A lone phenylalanine, set on a β-strand, is the only aromatic residue in the site considered here on HPr, a phosphocarrier protein from Bacillota. The rest of the site consists of largely polar strand residues, a few loop positions and a leucine-rich helical stretch.

The target sequence is: MKSKIVEVKNATGLHARPASGFAKLATAQKCEVFLEKDGNKINAKSILGILTLAIGQGSKVTIITDGVNEEASLKELVDFVGQLED

The binder is a nanobody (VHH) of 124 residues, which starts as: EVQLVESGGGLVKPGGSLRLSCAASGFTISDYAMAWFRQAPGKEREFVSAIRTDGSTNYADSVKGRFTISRDNAKNSLYLQMNSLRAEDTAVYYCAALFMRRDPSGRAVDDEYWGQGTLVTVSS

Folding the sequences together gives this model.
């Protein structure tokens, strides 16, 4: 299991299209993927799960990968969040 | 059979208030994360508010301070108190339940349940 805290800097955060994009990327990973915010952990392969965290601009969230290729998957997911623009 | 039935929508003037209800049957709402979403015409469904099994809540920034999510476990019902309503709050509001479980092989999966929606129109 690997994890990293990231700050979400784009204006819409992980809502709407960014949430869909993150869920799609998470689903492509061979490991399990979770997001945690304020002690609430959800399955990041679920767009509904992501949306219930209400991740907006300036939010700090933990990305968690657990399983096959977890370290490379973590990097890819962290990069996705860091590259969000809107 | 799992059912979520929303009610309480209607026409209200800007600055007004409405209270939405969601009656749940076929499951115990305290066992699930419960949420309100909304969808305005021509737009994607967006998150409004959630209450988790431990009672913690969160809100979309656009409604924070104006909307309050709550539940009544004895009535197996979820509520959304909407105050200081604005034209941009006009949408169909949906009740949703989300349950993360593990399948027999130990993988995380989610059960999702949705109501049919209740229309809120905020107009002069």
């Amino acid at each position: 299991m690997k994890s990293k805290i990231v700050e979400v800097k784009n204006a819409t955060g992980l809502h709407a299209r960014p949430a869909s994009g993150f869920a799609k990327l998470a689903t492509a990973q061979k490991c399990e993927v979770f997001l945690e915010k304020d002690g609430n952990k959800i399955n990041a392969k679920s767009i509904l799960g992501i949306l219930t965290l209400a991740i907006g601009q300036g939010s700090k969230v933990t990305i968690i990968t657990d399983g096959v290729n977890e370290e490379a998957s973590l990097k890819e997911l962290v990069d996705f969040v860091g590259q969000l623009e809107d | 059979e799992v059912q979520l039935v929303e009610s309480g929508g209607g026409l209200v003037k800007p600055g007004g208030s409405l209270r939405l209800s969601c009656a749940a049957s076929g499951f115990t709402i305290s066992d699930y994360a419960m949420a309100w979403f909304r969808q305005a015409p021509g737009k994607e469904r967006e998150f409004v508010s959630a209450i988790r099994t431990d009672g913690s809540t969160n809100y979309a920034d656009s409604v924070k301070g104006r909307f309050t999510i709550s539940r009544d476990n004895a009535k197996n019902s979820l509520y959304l108190q909407m105050n200081s309503l604005r034209a941009e709050d006009t949408a169909v509001y949906y009740c949703a339940a989300l349950f993360m479980r593990r399948d027999p092989s130990g993988r995380a999966v989610d059960d999702e349940y949705w109501g049919q929606g209740t229309l809120v129109t905020v107009s002069s």

No experiment lies behind what follows: both the structures and the effects on binding are computed predictions. Residues are numbered sequentially along each chain, without an antibody numbering scheme. Each design makes one swap in the running best, initially the starting sequence, and is compared with it.

## E112Y in CDR3

With tyrosine in place of the binder's Glu112, computed binding goes down. Neither this design nor the starting one can be placed on HPr with confidence, so there are no reliable contacts to explain the difference. Glu112 stays.

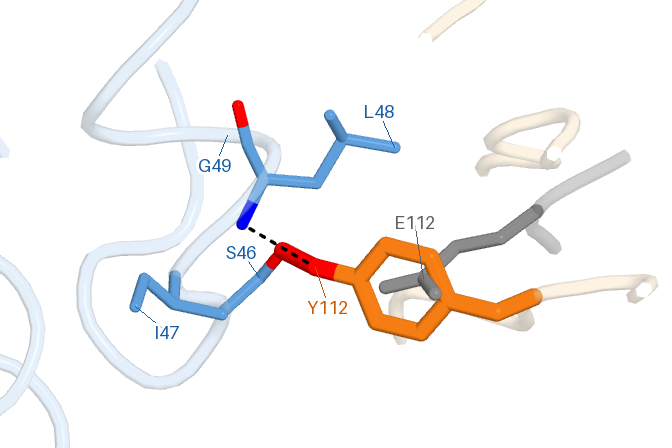
The E112Y swap, with the old side chain in gray, the new one in orange, and target residues Ser46, Ile47, Leu48 and Gly49 in blue. Throughout, dashed lines are the polar contacts of just the one model drawn; a bond that most other predictions lack is treated as absent in the text.

## R107I in CDR3

Computed binding goes down when the binder's Arg107 becomes isoleucine. A long, charged side chain gives way to a branched hydrocarbon, but the position of the nanobody remains uncertain and the cause cannot be traced. The starting sequence is still the running best.

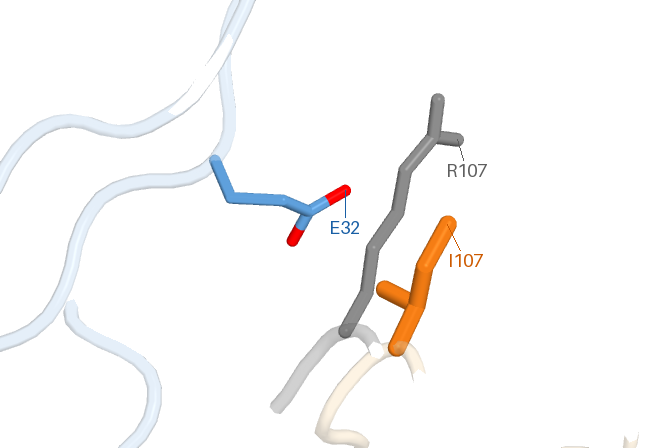
R107I near target Glu32, with the old binder laid onto the new pose.

## A108V in CDR3

Valine replaces the binder's Ala108, and computed binding goes up. The complex now has a credible arrangement, in which Val108 rests against Glu32, Phe34 and Asn43 on the target's strands. Its two extra methyl groups probably reach a surface, including the aromatic ring, that alanine is too short to cover. A108V is carried forward.

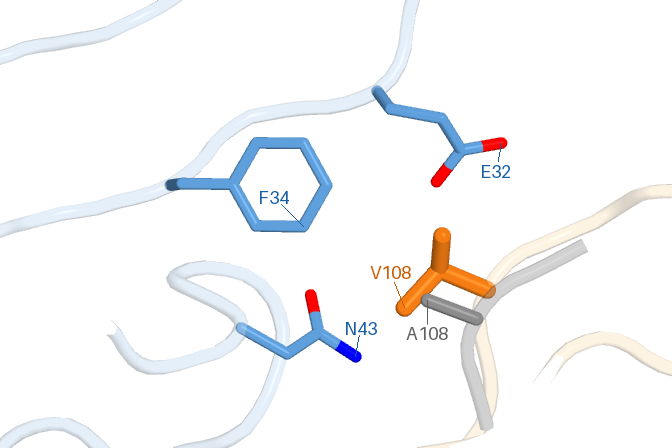
A108V with target residues Glu32, Phe34 and Asn43.

## M100W in CDR3

Swapping the binder's Met100 for tryptophan sends computed binding down. Methionine lies against target Phe34 and Asn43, on the same patch as Val108, whereas the tryptophan design has no well-defined placement. A rigid indole may be unable to fit where a slender, flexible chain does. Met100 is retained.

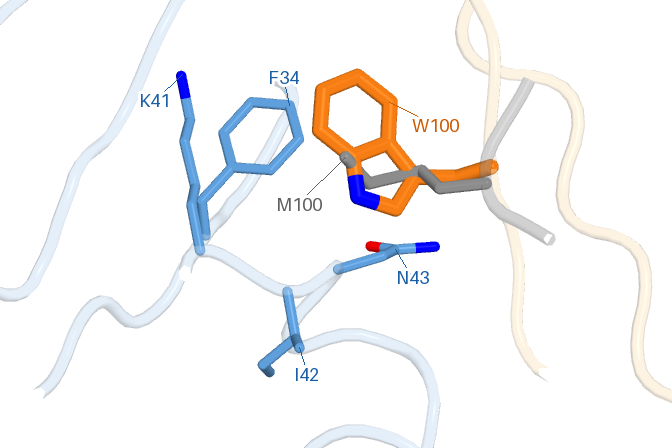
M100W beside target Phe34, Lys41, Ile42 and Asn43.

## V108H in CDR3

When histidine takes the place of the binder's Val108, computed binding goes down. Valine's packing against target Glu32, Phe34 and Asn43 gives way to an uncertain complex. Since alanine also does worse than valine, the position seems to suit a nonpolar side chain of intermediate size, and the running best keeps it.

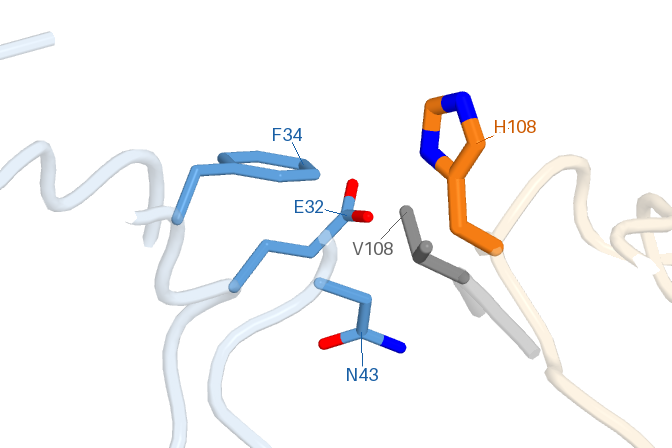
V108H with Glu32, Phe34 and Asn43 of the target.

## R52F in CDR2

The binder's Arg52 becomes phenylalanine, and computed binding goes up sharply. Arginine touches target Asn40 and hydrogen-bonds to it. Phenylalanine gives up that bond but keeps the packing and extends it to target Thr52, whose methyl group is a reasonable partner for an aromatic ring.

The interface also shifts elsewhere. Binder Ala50 comes into contact with Thr52 as binder Phe37 leaves it, and binder Asp110 now packs against target Asn43 and hydrogen-bonds to it. The gain may therefore reflect better seating of the whole nanobody as well as the local fit. This design becomes the running best.

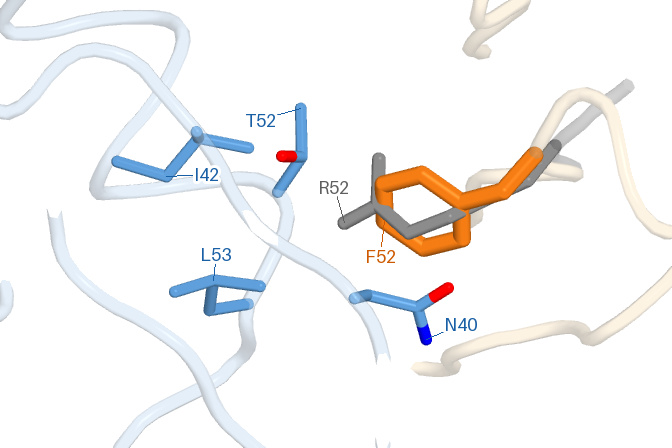
R52F among target residues Asn40, Ile42, Thr52 and Leu53.

## D103S in CDR3

Serine in place of the binder's Asp103 leaves computed binding about level. Neither residue makes a lasting contact with HPr, which probably explains why removing the charge matters so little. The swap is not kept.

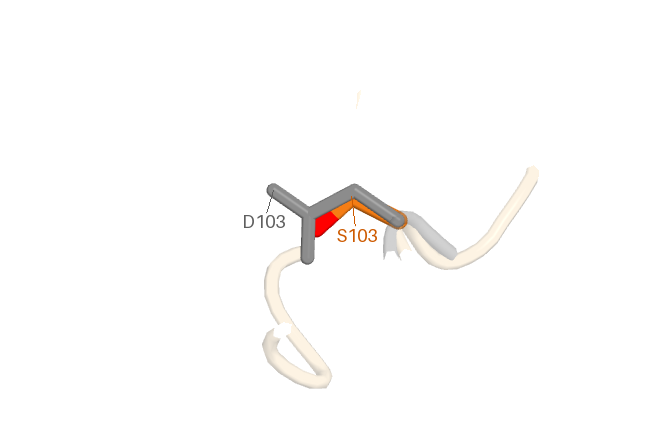
D103S, with no target residue near enough to be drawn.

## N58F in CDR2

Changing the binder's Asn58 to phenylalanine drives computed binding far down. Asparagine forms a hydrogen bond to the backbone of target Thr52, and with phenylalanine the nanobody can no longer be placed reliably. The ring cannot make that bond and may also be too large for so close an approach to the main chain. Asn58 stays.

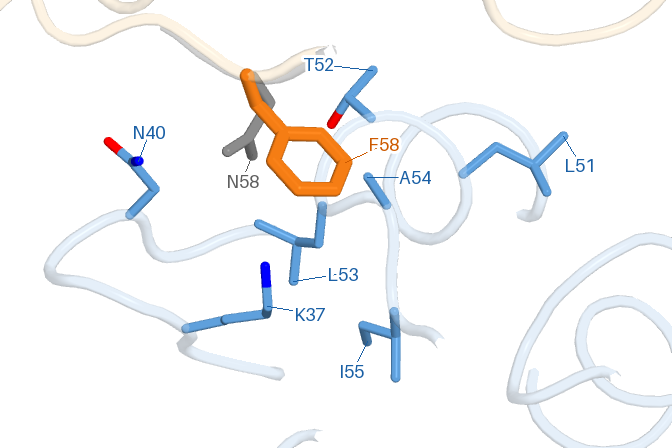
N58F laid onto the earlier design's pose, with target residues including Leu51, Thr52, Leu53 and Ala54.

## D54N in CDR2

Computed binding goes up when asparagine replaces the binder's Asp54. Aspartate only grazes target Asn40, while asparagine forms a hydrogen bond with it. The two side chains are nearly the same size, so the benefit plausibly comes from the amide's ability to donate a hydrogen bond, or from the loss of charge. D54N joins A108V and R52F in the running best.

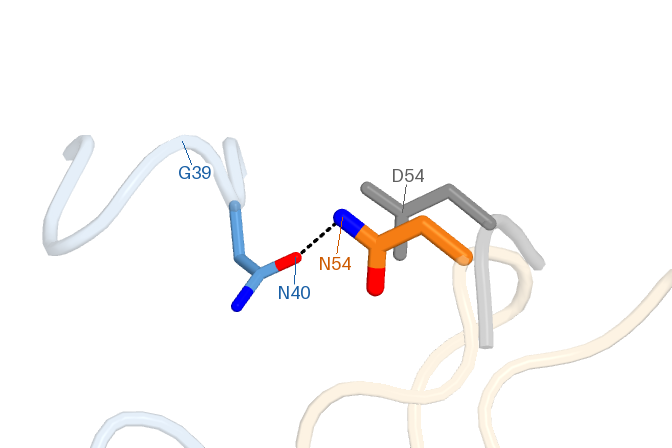
D54N next to target Gly39 and Asn40.

## M100L in CDR3

Leucine is substituted for the binder's Met100, and computed binding goes down steeply. In the running best, methionine spans target Phe34, Ile42 and Asn43. Leucine still meets Phe34 and Asn43 but misses Ile42. Taken with the tryptophan result, this suggests that hydrophobicity is not enough and that methionine's long, unbranched shape matters. The swap is set aside.

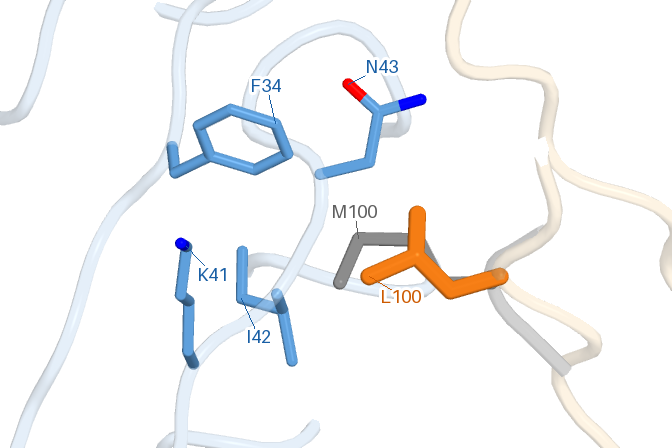
M100L with target Phe34, Lys41, Ile42 and Asn43.

## D110K in CDR3

Reversing the charge of the binder's Asp110 with lysine takes computed binding a long way down. Aspartate sits against target Asn43 and hydrogen-bonds to Asn43 and Ser46. Lysine makes neither bond and lies instead along target Ser46 and Lys45, where like charges may repel. Binder Val108 also loses touch with Asn43. A new salt bridge between binder Arg102 and target Glu32 apparently cannot compensate, and Asp110 is retained.

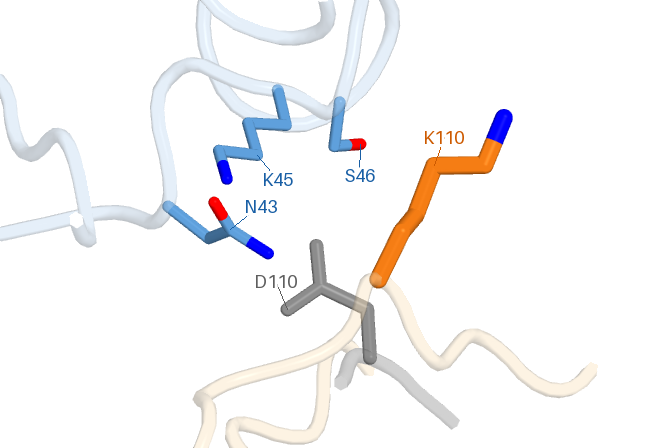
D110K beside target Asn43, Lys45 and Ser46.

## V108P in CDR3

With proline replacing the binder's Val108, computed binding goes down markedly. Proline keeps the contact with target Glu32 but loses Phe34 and Asn43, and binder Asp110 no longer hydrogen-bonds to target Asn43 or Ser46. Because proline restricts the backbone, a likely explanation is that it reshapes this stretch of the loop. Valine remains in the running best.

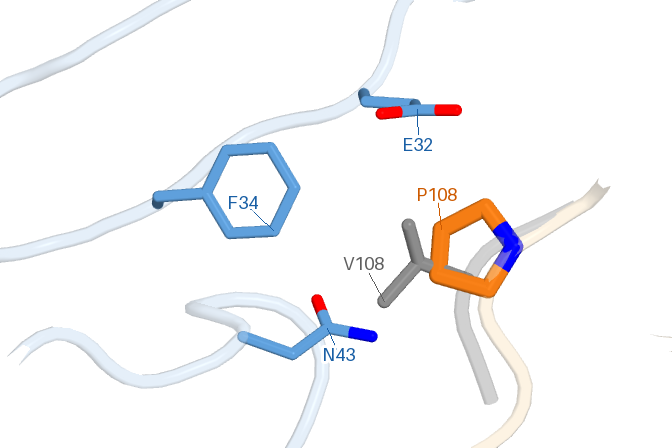
V108P with target residues Glu32, Phe34 and Asn43.

## A33I in CDR1

Enlarging the binder's Ala33 to isoleucine moves computed binding up. Alanine has no consistent contact with HPr, whereas isoleucine reaches target Thr52. It probably extends the nonpolar cover that binder Ala50 and Phe52 already give this threonine. A33I is carried forward.

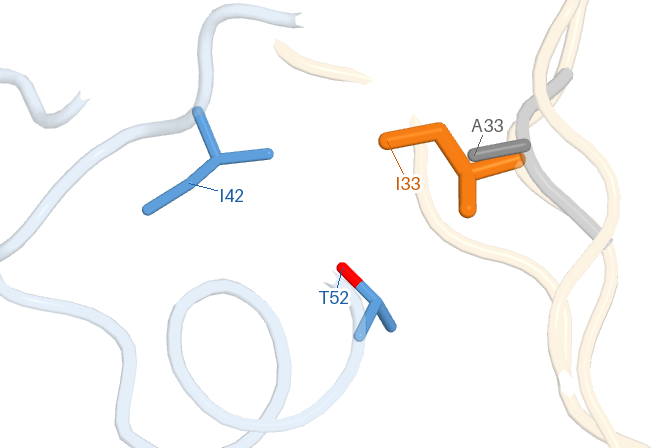
A33I near target Ile42 and Thr52.

## A50S in CDR2

Computed binding is essentially unchanged when the binder's Ala50 becomes serine. Serine preserves the packing against target Thr52 and adds a hydrogen bond to its backbone, while binder Phe52 gains contact with target Ile42. However, binder Asn58 loses a hydrogen bond to the backbone of target Leu53. The gains and the loss may roughly cancel, and the running best keeps alanine.

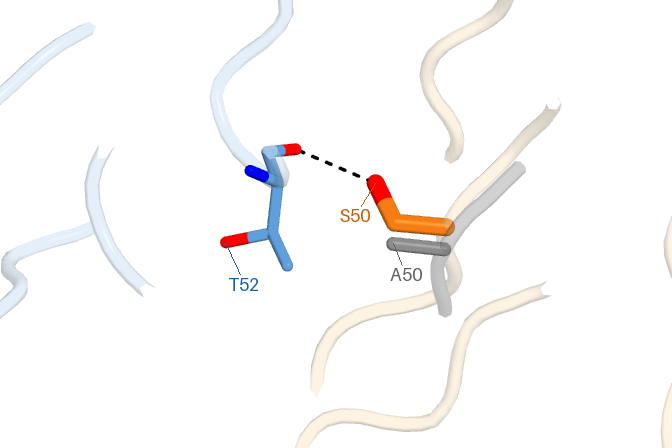
A50S alongside target Thr52.

## S56D in CDR2

Aspartate replaces the binder's Ser56, and computed binding holds about steady. Both side chains hydrogen-bond to target Asn40, so the position appears to tolerate a negative charge while that bond is preserved. Ser56 stays.

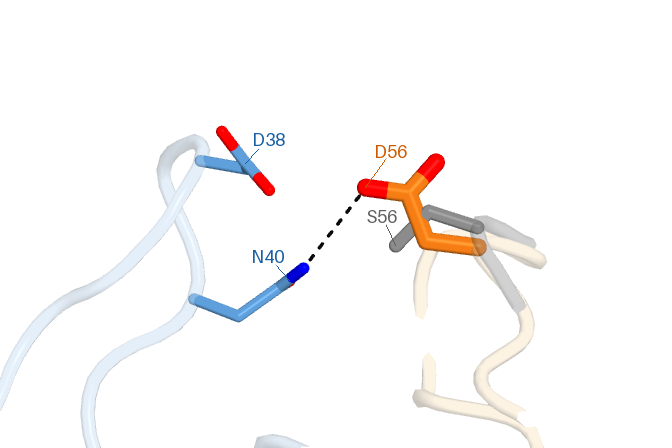
S56D with target Asp38 and Asn40.

## E112P in CDR3

On swapping the binder's Glu112 for proline, computed binding goes down by a wide margin. Either residue lies against target Leu48, and the differences appear elsewhere in the loop. Binder Val108 loses both its packing and its backbone hydrogen bond with target Glu32, and binder Met100 leaves target Phe34.

In exchange, binder Met100 and Asp110 settle against target Ser46, and binder Arg102 forms a salt bridge with Glu32. Proline seems to push CDR3 into a less favorable arrangement on the strands, and the swap is not kept.

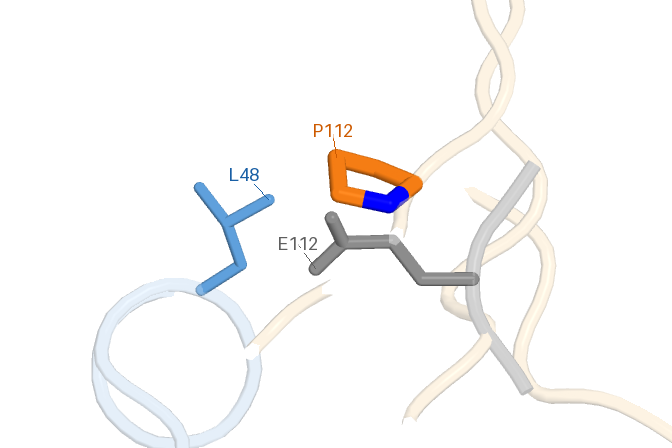
E112P next to target Leu48.

## The resulting design and what the site favors

The best design overall is A33I/R52F/D54N/A108V. Its computed binding is far above that of the start, and its interface is predicted with confidence.

Its sequence is: EVQLVESGGGLVKPGGSLRLSCAASGFTISDYIMAWFRQAPGKEREFVSAIFTNGSTNYADSVKGRFTISRDNAKNSLYLQMNSLRAEDTAVYYCAALFMRRDPSGRVVDDEYWGQGTLVTVSS

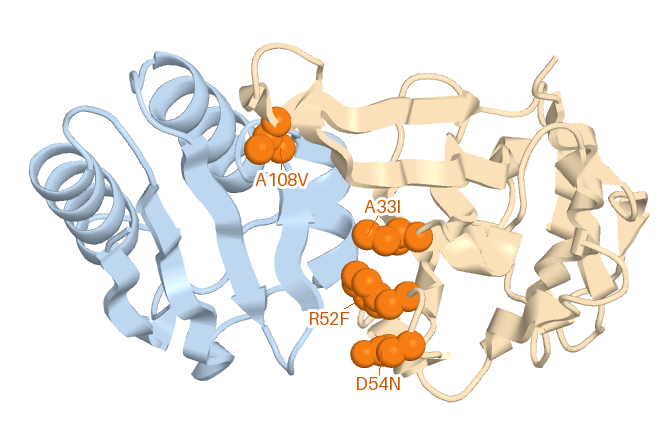
The whole final complex, with HPr in pale blue, the nanobody in pale orange and the side chains of A33I/R52F/D54N/A108V as orange spheres.

On the target's helical stretch, the predictions favor nonpolar cover. Binder Ile33, Phe47, Ala50 and Phe52 gather around target Thr52, with isoleucine preferred to alanine at 33 and phenylalanine strongly preferred to arginine at 52. Position 50 accepts alanine or serine. Target Leu48 is met by binder Phe37, Leu98, Glu112 and Trp114. Of these, only Glu112 is varied, and neither tyrosine nor proline matches it.

On the strands around target Phe34, the predictions favor nonpolar side chains of particular shape: a flexible methionine at binder position 100 and a compact valine at 108. For the site's polar groups they favor short hydrogen-bonding partners. Binder Asp110 serves target Asn43 and Ser46, binder Asn58 serves the backbone of target Thr52 and Leu53, and asparagine at 54 with serine or aspartate at 56 serves target Asn40.

The swaps to avoid, by the same predictions, are rings at binder positions 58, 100 and 108, leucine at 100, lysine at 110, and proline at 108 or 112, where it disturbs contacts elsewhere in CDR3.